# Designing an antibody Fv against a bacterial FeoA family protein

The target is a bacterial FeoA family protein: MRKRTGKPCTESPAYSGRIKLIEATIGEKYIVESIDKDDPSILRKLCSMGILPGVEVIVRRKQPTIIFEVYHSRFAVDKLIGDKIYVKQLHSHS

The starting Fv, numbered sequentially along each chain, is: VH: QVQLQQSGPRLVRPSQTLSLTCAISGDSITNPMVHWSWIRQSPSRGLEWLGRTFYYEKFFNDYAVSVKSRITVNPDTSRNQFTLQLNSVTPEDTALYYCARFPLGPGPFSFDYWGQGTLVTVSS VL: QSALTQPASVSGSPGQSITISCTGTSSDDGGLQSVSWYQQHPDKAPKVLLYDVSKRPSGVSSRFSGSKSGNTASLTISGLQAEDQADYHCSSIGFDPYLVFGGGTKLTVL

All structures and binding outcomes here are computed predictions, and none comes from an experiment.

1. The first variant carries VH F60E, in CDR-H2, where the phenylalanine rests against target Leu43 and Arg44. Following this mutation, the complex is predicted to be far less stable. The glutamate cannot be placed with confidence, but a charge probably makes a poor substitute for a ring beside leucine. The starting design remains our reference, the best design so far.

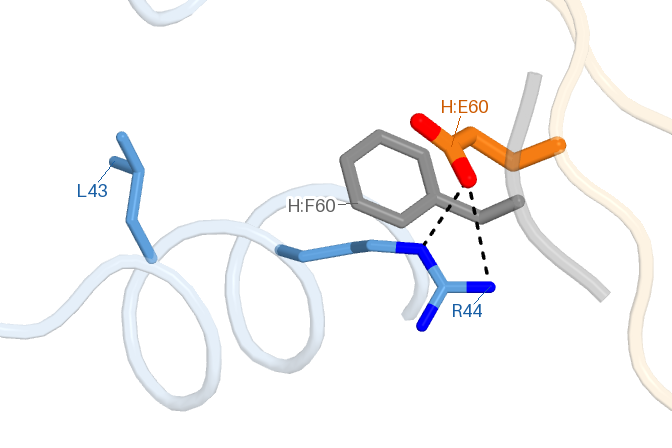
VH F60E beside target Leu43 and Arg44, with the old side chain in gray, the new one in orange and target residues in blue. These views use one predicted model apiece and draw its polar contacts as dashes; a bond that most other predictions lack is treated as absent in the text.

2. VH F109Y alters a CDR-H3 ring that touches target His72. Given this mutation, the binder is expected to bind better. The tyrosine keeps that contact, reaches target Ser73 and hydrogen-bonds to the backbone of Met49, so the longer side chain probably fills this site more fully. This variant becomes the reference.

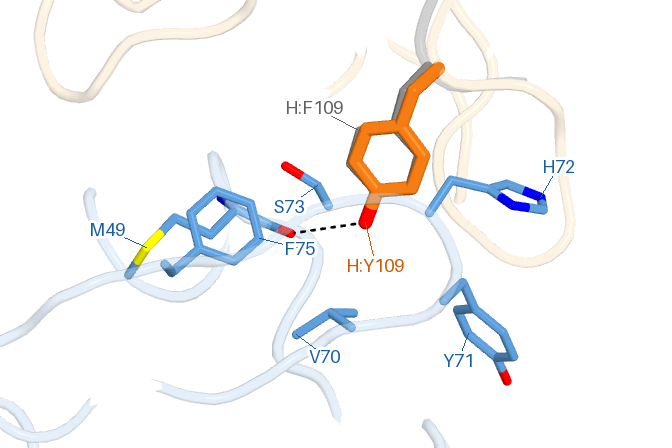
VH F109Y among target Met49, His72, Ser73 and Phe75.

3. VL P97G replaces a CDR-L3 proline that has no consistent contact with the target. If we introduce it, we see tighter predicted binding. The glycine only grazes target Phe75, but VL Phe95 gains contacts with target Ile67 and Arg74, and VH Glu57 now packs against target Lys37. A more flexible loop may let neighboring residues settle. The mutation joins the reference.

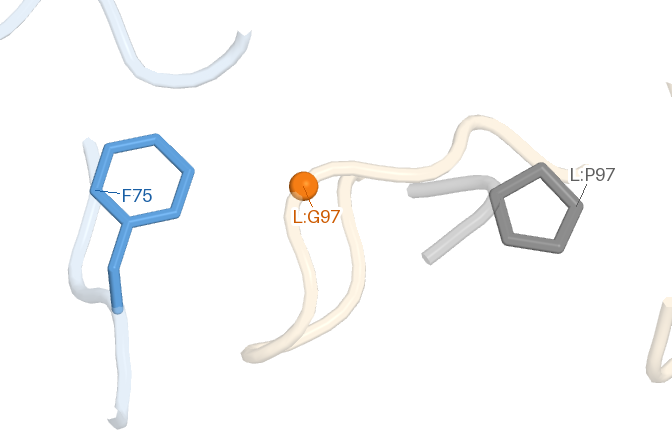
VL P97G near target Phe75, with the old binder laid onto the new pose.

4. VH F60E returns on the updated reference, again removing the ring from target Leu43 and Arg44. Adding it is expected to make binding far weaker. The glutamate forms a salt bridge with Arg44 but loses Leu43, suggesting that the charge pair cannot repay the lost nonpolar packing. The reference stands.

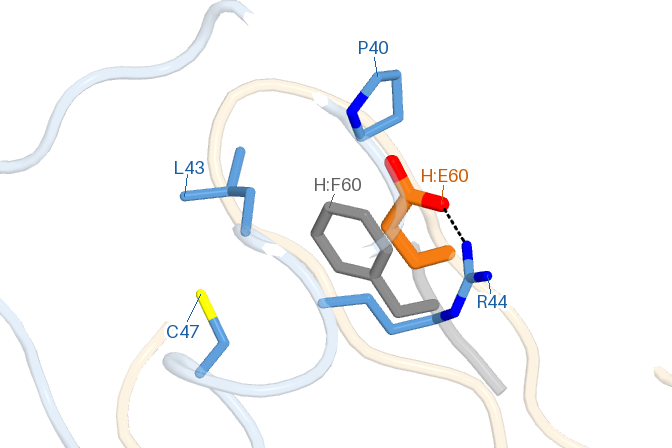
VH F60E with target Pro40, Leu43, Arg44 and Cys47.

5. VH F60Q puts a neutral amide in place of the same ring on target Leu43 and Arg44. What it does is sharply reduce predicted binding, and it is dropped. Glutamine keeps only Arg44, while VH Asp62 loses its salt bridge to that residue and VL Asp96 its backbone hydrogen bond to target Lys45. Negative charge, then, is probably not the whole problem at this position.

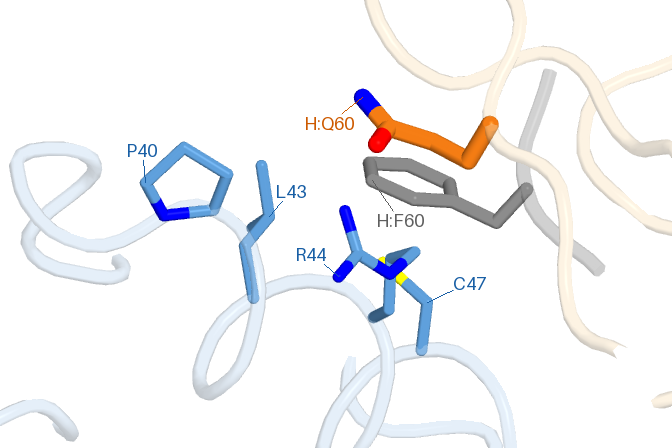
VH F60Q with target Pro40, Leu43, Arg44 and Cys47.

6. VL F95S changes a CDR-L3 residue that lies against target Ile67, Arg74 and Ala76 and shares a backbone hydrogen bond with Ala76. Predicted binding is far worse than that of the reference, which stays. Serine only brushes target Met49 and Phe75, and other binder residues lose packing against target Lys37, His72 and Arg74. The missing bulk seems to support the wider interface.

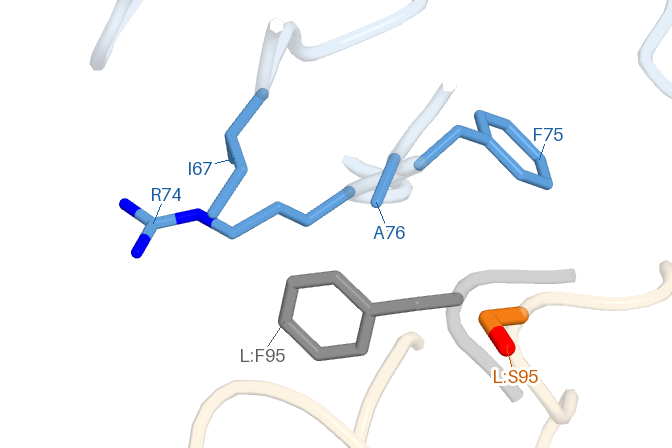
VL F95S beside target Ile67, Arg74, Phe75 and Ala76.

7. VH Y56L swaps out a CDR-H2 tyrosine that contacts target Cys47 and Leu52. Following the swap, the modelled complex is much less stable, so tyrosine stays. Leucine touches the same two residues, leaving the drop unexplained by contacts, though a flat ring may fit better than a branched chain.

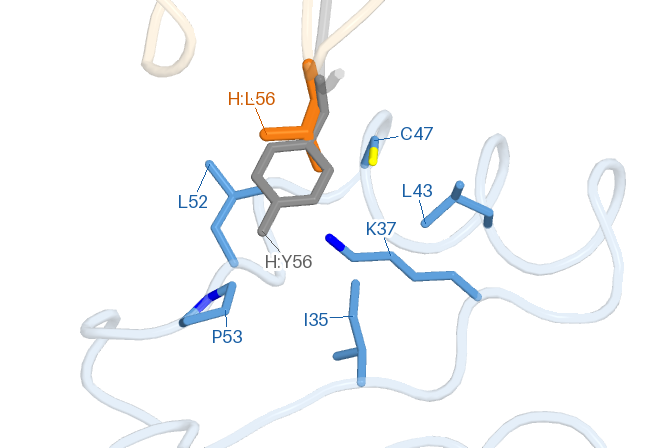
VH Y56L among target Lys37, Cys47, Leu52 and Pro53.

8. VL F95I revisits the phenylalanine on target Ile67, Arg74 and Ala76. With isoleucine there, the binder is expected to bind about as well. It packs against target Ile67, Phe75 and Ala76 and preserves the backbone hydrogen bond. Set beside serine, this suggests that hydrophobic bulk matters here more than aromaticity. The reference keeps phenylalanine.

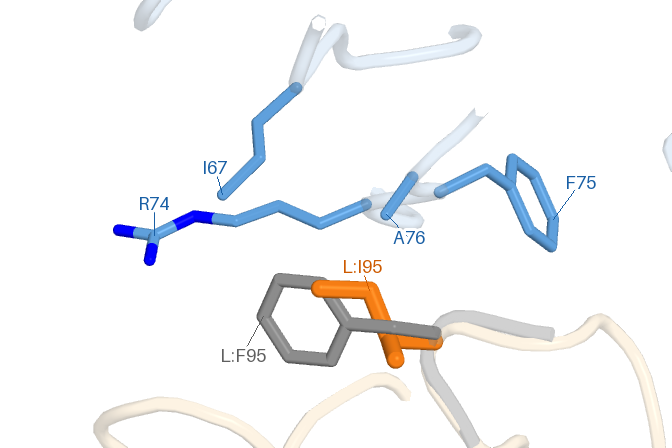
VL F95I beside target Ile67, Arg74, Phe75 and Ala76.

9. VH N61L changes a CDR-H2 asparagine in faint contact with target Arg44. If we introduce it, predicted binding holds steady. Leucine makes equally little contact, so this position probably contributes little directly. The reference is unchanged.

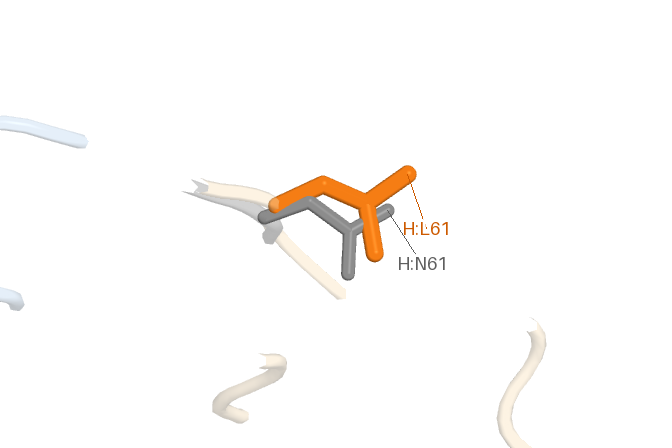
VH N61L, with no target residue close enough to be drawn.

10. VH F60Y puts a hydroxyl on the ring that meets target Leu43 and Arg44. Adding it is predicted to weaken binding, and it is not kept. Both contacts survive, which may be why the loss is milder than with glutamate or glutamine. They do not explain the loss itself, but the hydroxyl may be awkward to bury.

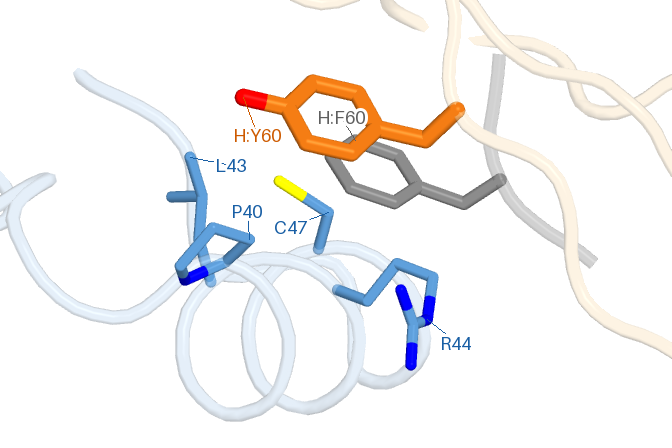
VH F60Y with target Pro40, Leu43, Arg44 and Cys47.

11. VH P106R replaces the CDR-H3 proline lying against target Tyr71. What this does, basically, is leave predicted binding as it was. Arginine retains the contact and adds a salt bridge to target Glu56, whose benefit may be offset by the cost of ordering a long side chain. Proline stays.

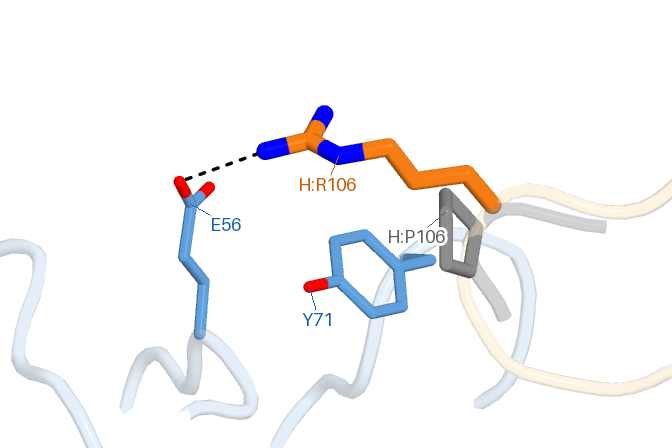
VH P106R with target Glu56 and Tyr71.

12. VH L104E introduces a charge in CDR-H3, where leucine skims target Cys47, Ser48 and Gly50. Computed binding is worse than that of the reference. The pose shifts, and the glutamate touches target Cys47 and makes a backbone hydrogen bond to Arg4. Other contacts form with target Arg4, Thr10 and Pro40, but VH Phe54 leaves target Cys47 and Ser48, and VH Tyr56 leaves target Leu52. The lost packing probably outweighs the gains, and leucine stays.

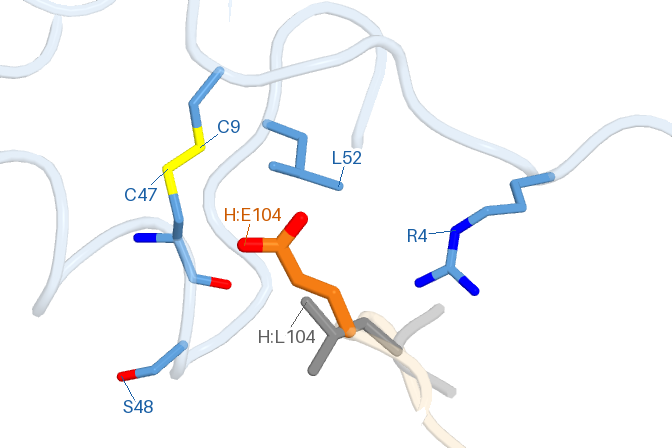
VH L104E with target Arg4, Cys47, Ser48 and Leu52, the old binder laid onto the new pose.

13. VH R52L removes a CDR-H2 arginine that only just reaches target Ser48. Following this mutation, the complex is predicted to be far less stable, so arginine stays. No reliable pose emerges, and so slight a contact cannot explain the drop. The arginine may help organize the binder's own loops.

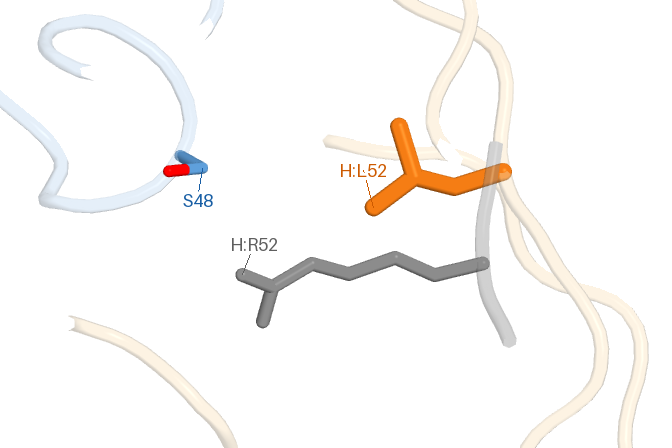
VH R52L near target Ser48.

14. VL I93L changes a CDR-L3 residue in contact with target Phe75. Given this mutation, the binder is expected to bind much as before. Leucine meets the same ring, so either hydrophobic shape appears to serve. The reference keeps isoleucine.

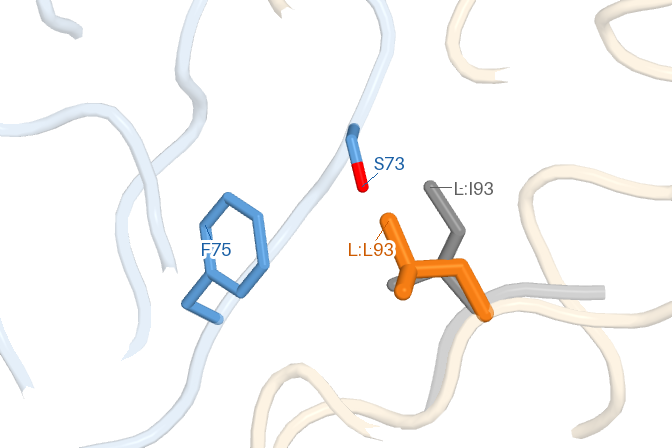
VL I93L with target Ser73 and Phe75.

15. VL Y98R replaces a CDR-L3 tyrosine that grazes target Arg44. If we introduce it, we see little change in predicted binding. The new arginine finds no lasting partner on the target, suggesting a peripheral position, although VH Leu104 gains contact with target Gly50 and VL Lys55 with target His72. The reference stands.

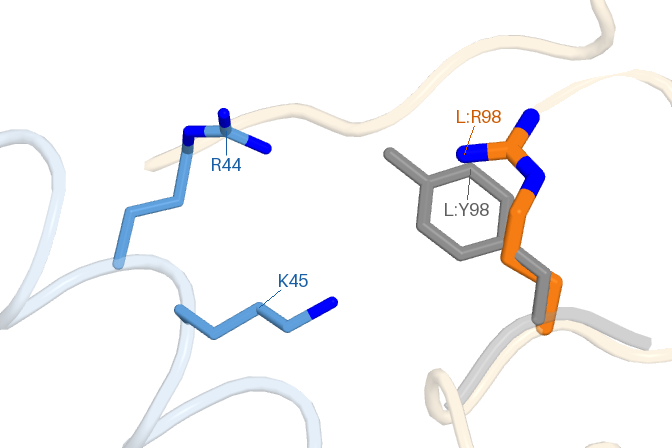
VL Y98R near target Arg44 and Lys45.

16. VL D96K reverses the charge of a CDR-L3 residue with a backbone hydrogen bond to target Lys45. Adding it is expected to make no real difference to binding. Lysine loses that bond and only brushes target Met49, while VH Leu104 gains contact with target Gly50. Neither the bond nor the negative charge seems essential. The mutation is not kept.

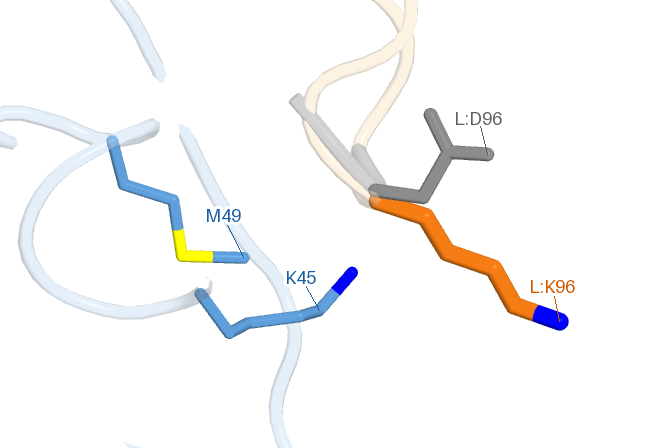
VL D96K near target Lys45 and Met49.

17. VL Q33N shortens a CDR-L1 residue that hydrogen-bonds to target Ser73 and the backbone of Arg74, and also leans on Arg74. What it does is boost predicted binding. Asparagine keeps all these interactions, while VH Leu104 gains contact with target Gly50, and VL Tyr51 and Lys55 with target His72. The shorter amide may draw the surfaces closer. This variant becomes the reference.

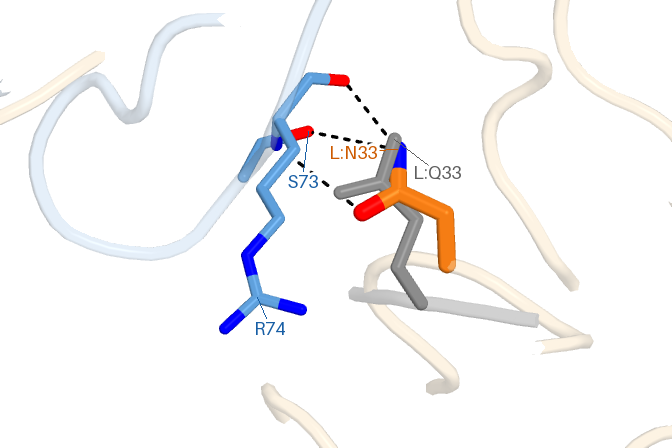
VL Q33N with target Ser73 and Arg74.

18. VH Y109W enlarges the residue that hydrogen-bonds to the backbone of target Met49 and touches His72, Ser73 and Phe75. Predicted binding is on par with that of the reference. Tryptophan trades the hydrogen bond for contact with target Val70, and VL Ile93 gains contact with target Phe75. Meanwhile, VH Leu104 leaves target Gly50, and target His72 loses its backbone hydrogen bond from VH Pro106 and its contact with VL Tyr51. Gains and losses seem to cancel, and tyrosine stays.

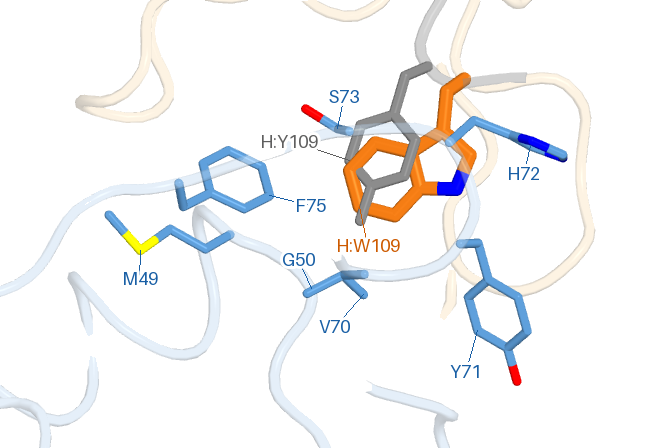
VH Y109W among target Met49, Val70, His72, Ser73 and Phe75.

The best design carries VH F109Y + VL P97G + VL Q33N. Its interface is modelled with confidence, and it is predicted to bind far better than the starting Fv. Its sequence is: VH: QVQLQQSGPRLVRPSQTLSLTCAISGDSITNPMVHWSWIRQSPSRGLEWLGRTFYYEKFFNDYAVSVKSRITVNPDTSRNQFTLQLNSVTPEDTALYYCARFPLGPGPYSFDYWGQGTLVTVSS VL: QSALTQPASVSGSPGQSITISCTGTSSDDGGLNSVSWYQQHPDKAPKVLLYDVSKRPSGVSSRFSGSKSGNTASLTISGLQAEDQADYHCSSIGFDGYLVFGGGTKLTVL

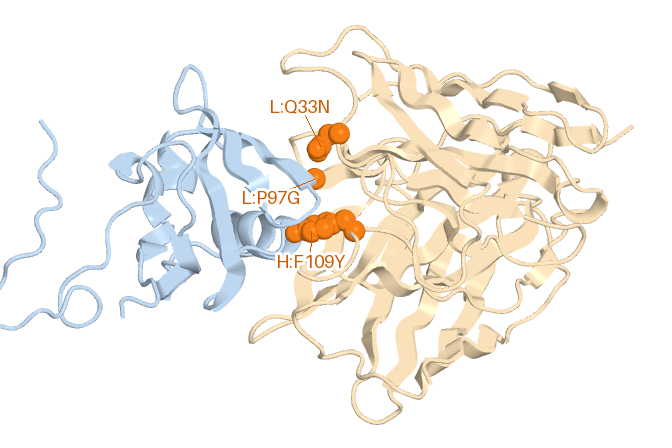
The final complex, with the target in pale blue, the binder in pale orange and the side chains that differ from the start as orange spheres.

So what does this target want from a binder? Along its helix around Leu43, Arg44 and Cys47, and at nearby Leu52, the predictions favor aromatic packing. VH Phe60 beats every replacement tried, even tyrosine, and VH Tyr56 does far better than leucine. VH Phe54 packs alongside them, and salt bridges join VH Glu57 to target Lys37 and VH Asp62 to target Arg44, though no variant tests these three positions directly.

Along the target stretch from His72 to Ala76, the predictions favor tyrosine or tryptophan at VH 109, a bulky hydrophobic residue such as phenylalanine or isoleucine at VL 95, and the short amide of asparagine at VL 33. Glycine at VL 97 appears to help by letting its loop settle.

The changes to avoid, by these predictions, are polar groups at VH 60, a small polar residue at VL 95, glutamate at VH 104, and leucine in place of VH Arg52 or Tyr56. Neither new salt bridge improves predicted binding, while all three mutations carried forward extend the packing between binder and target.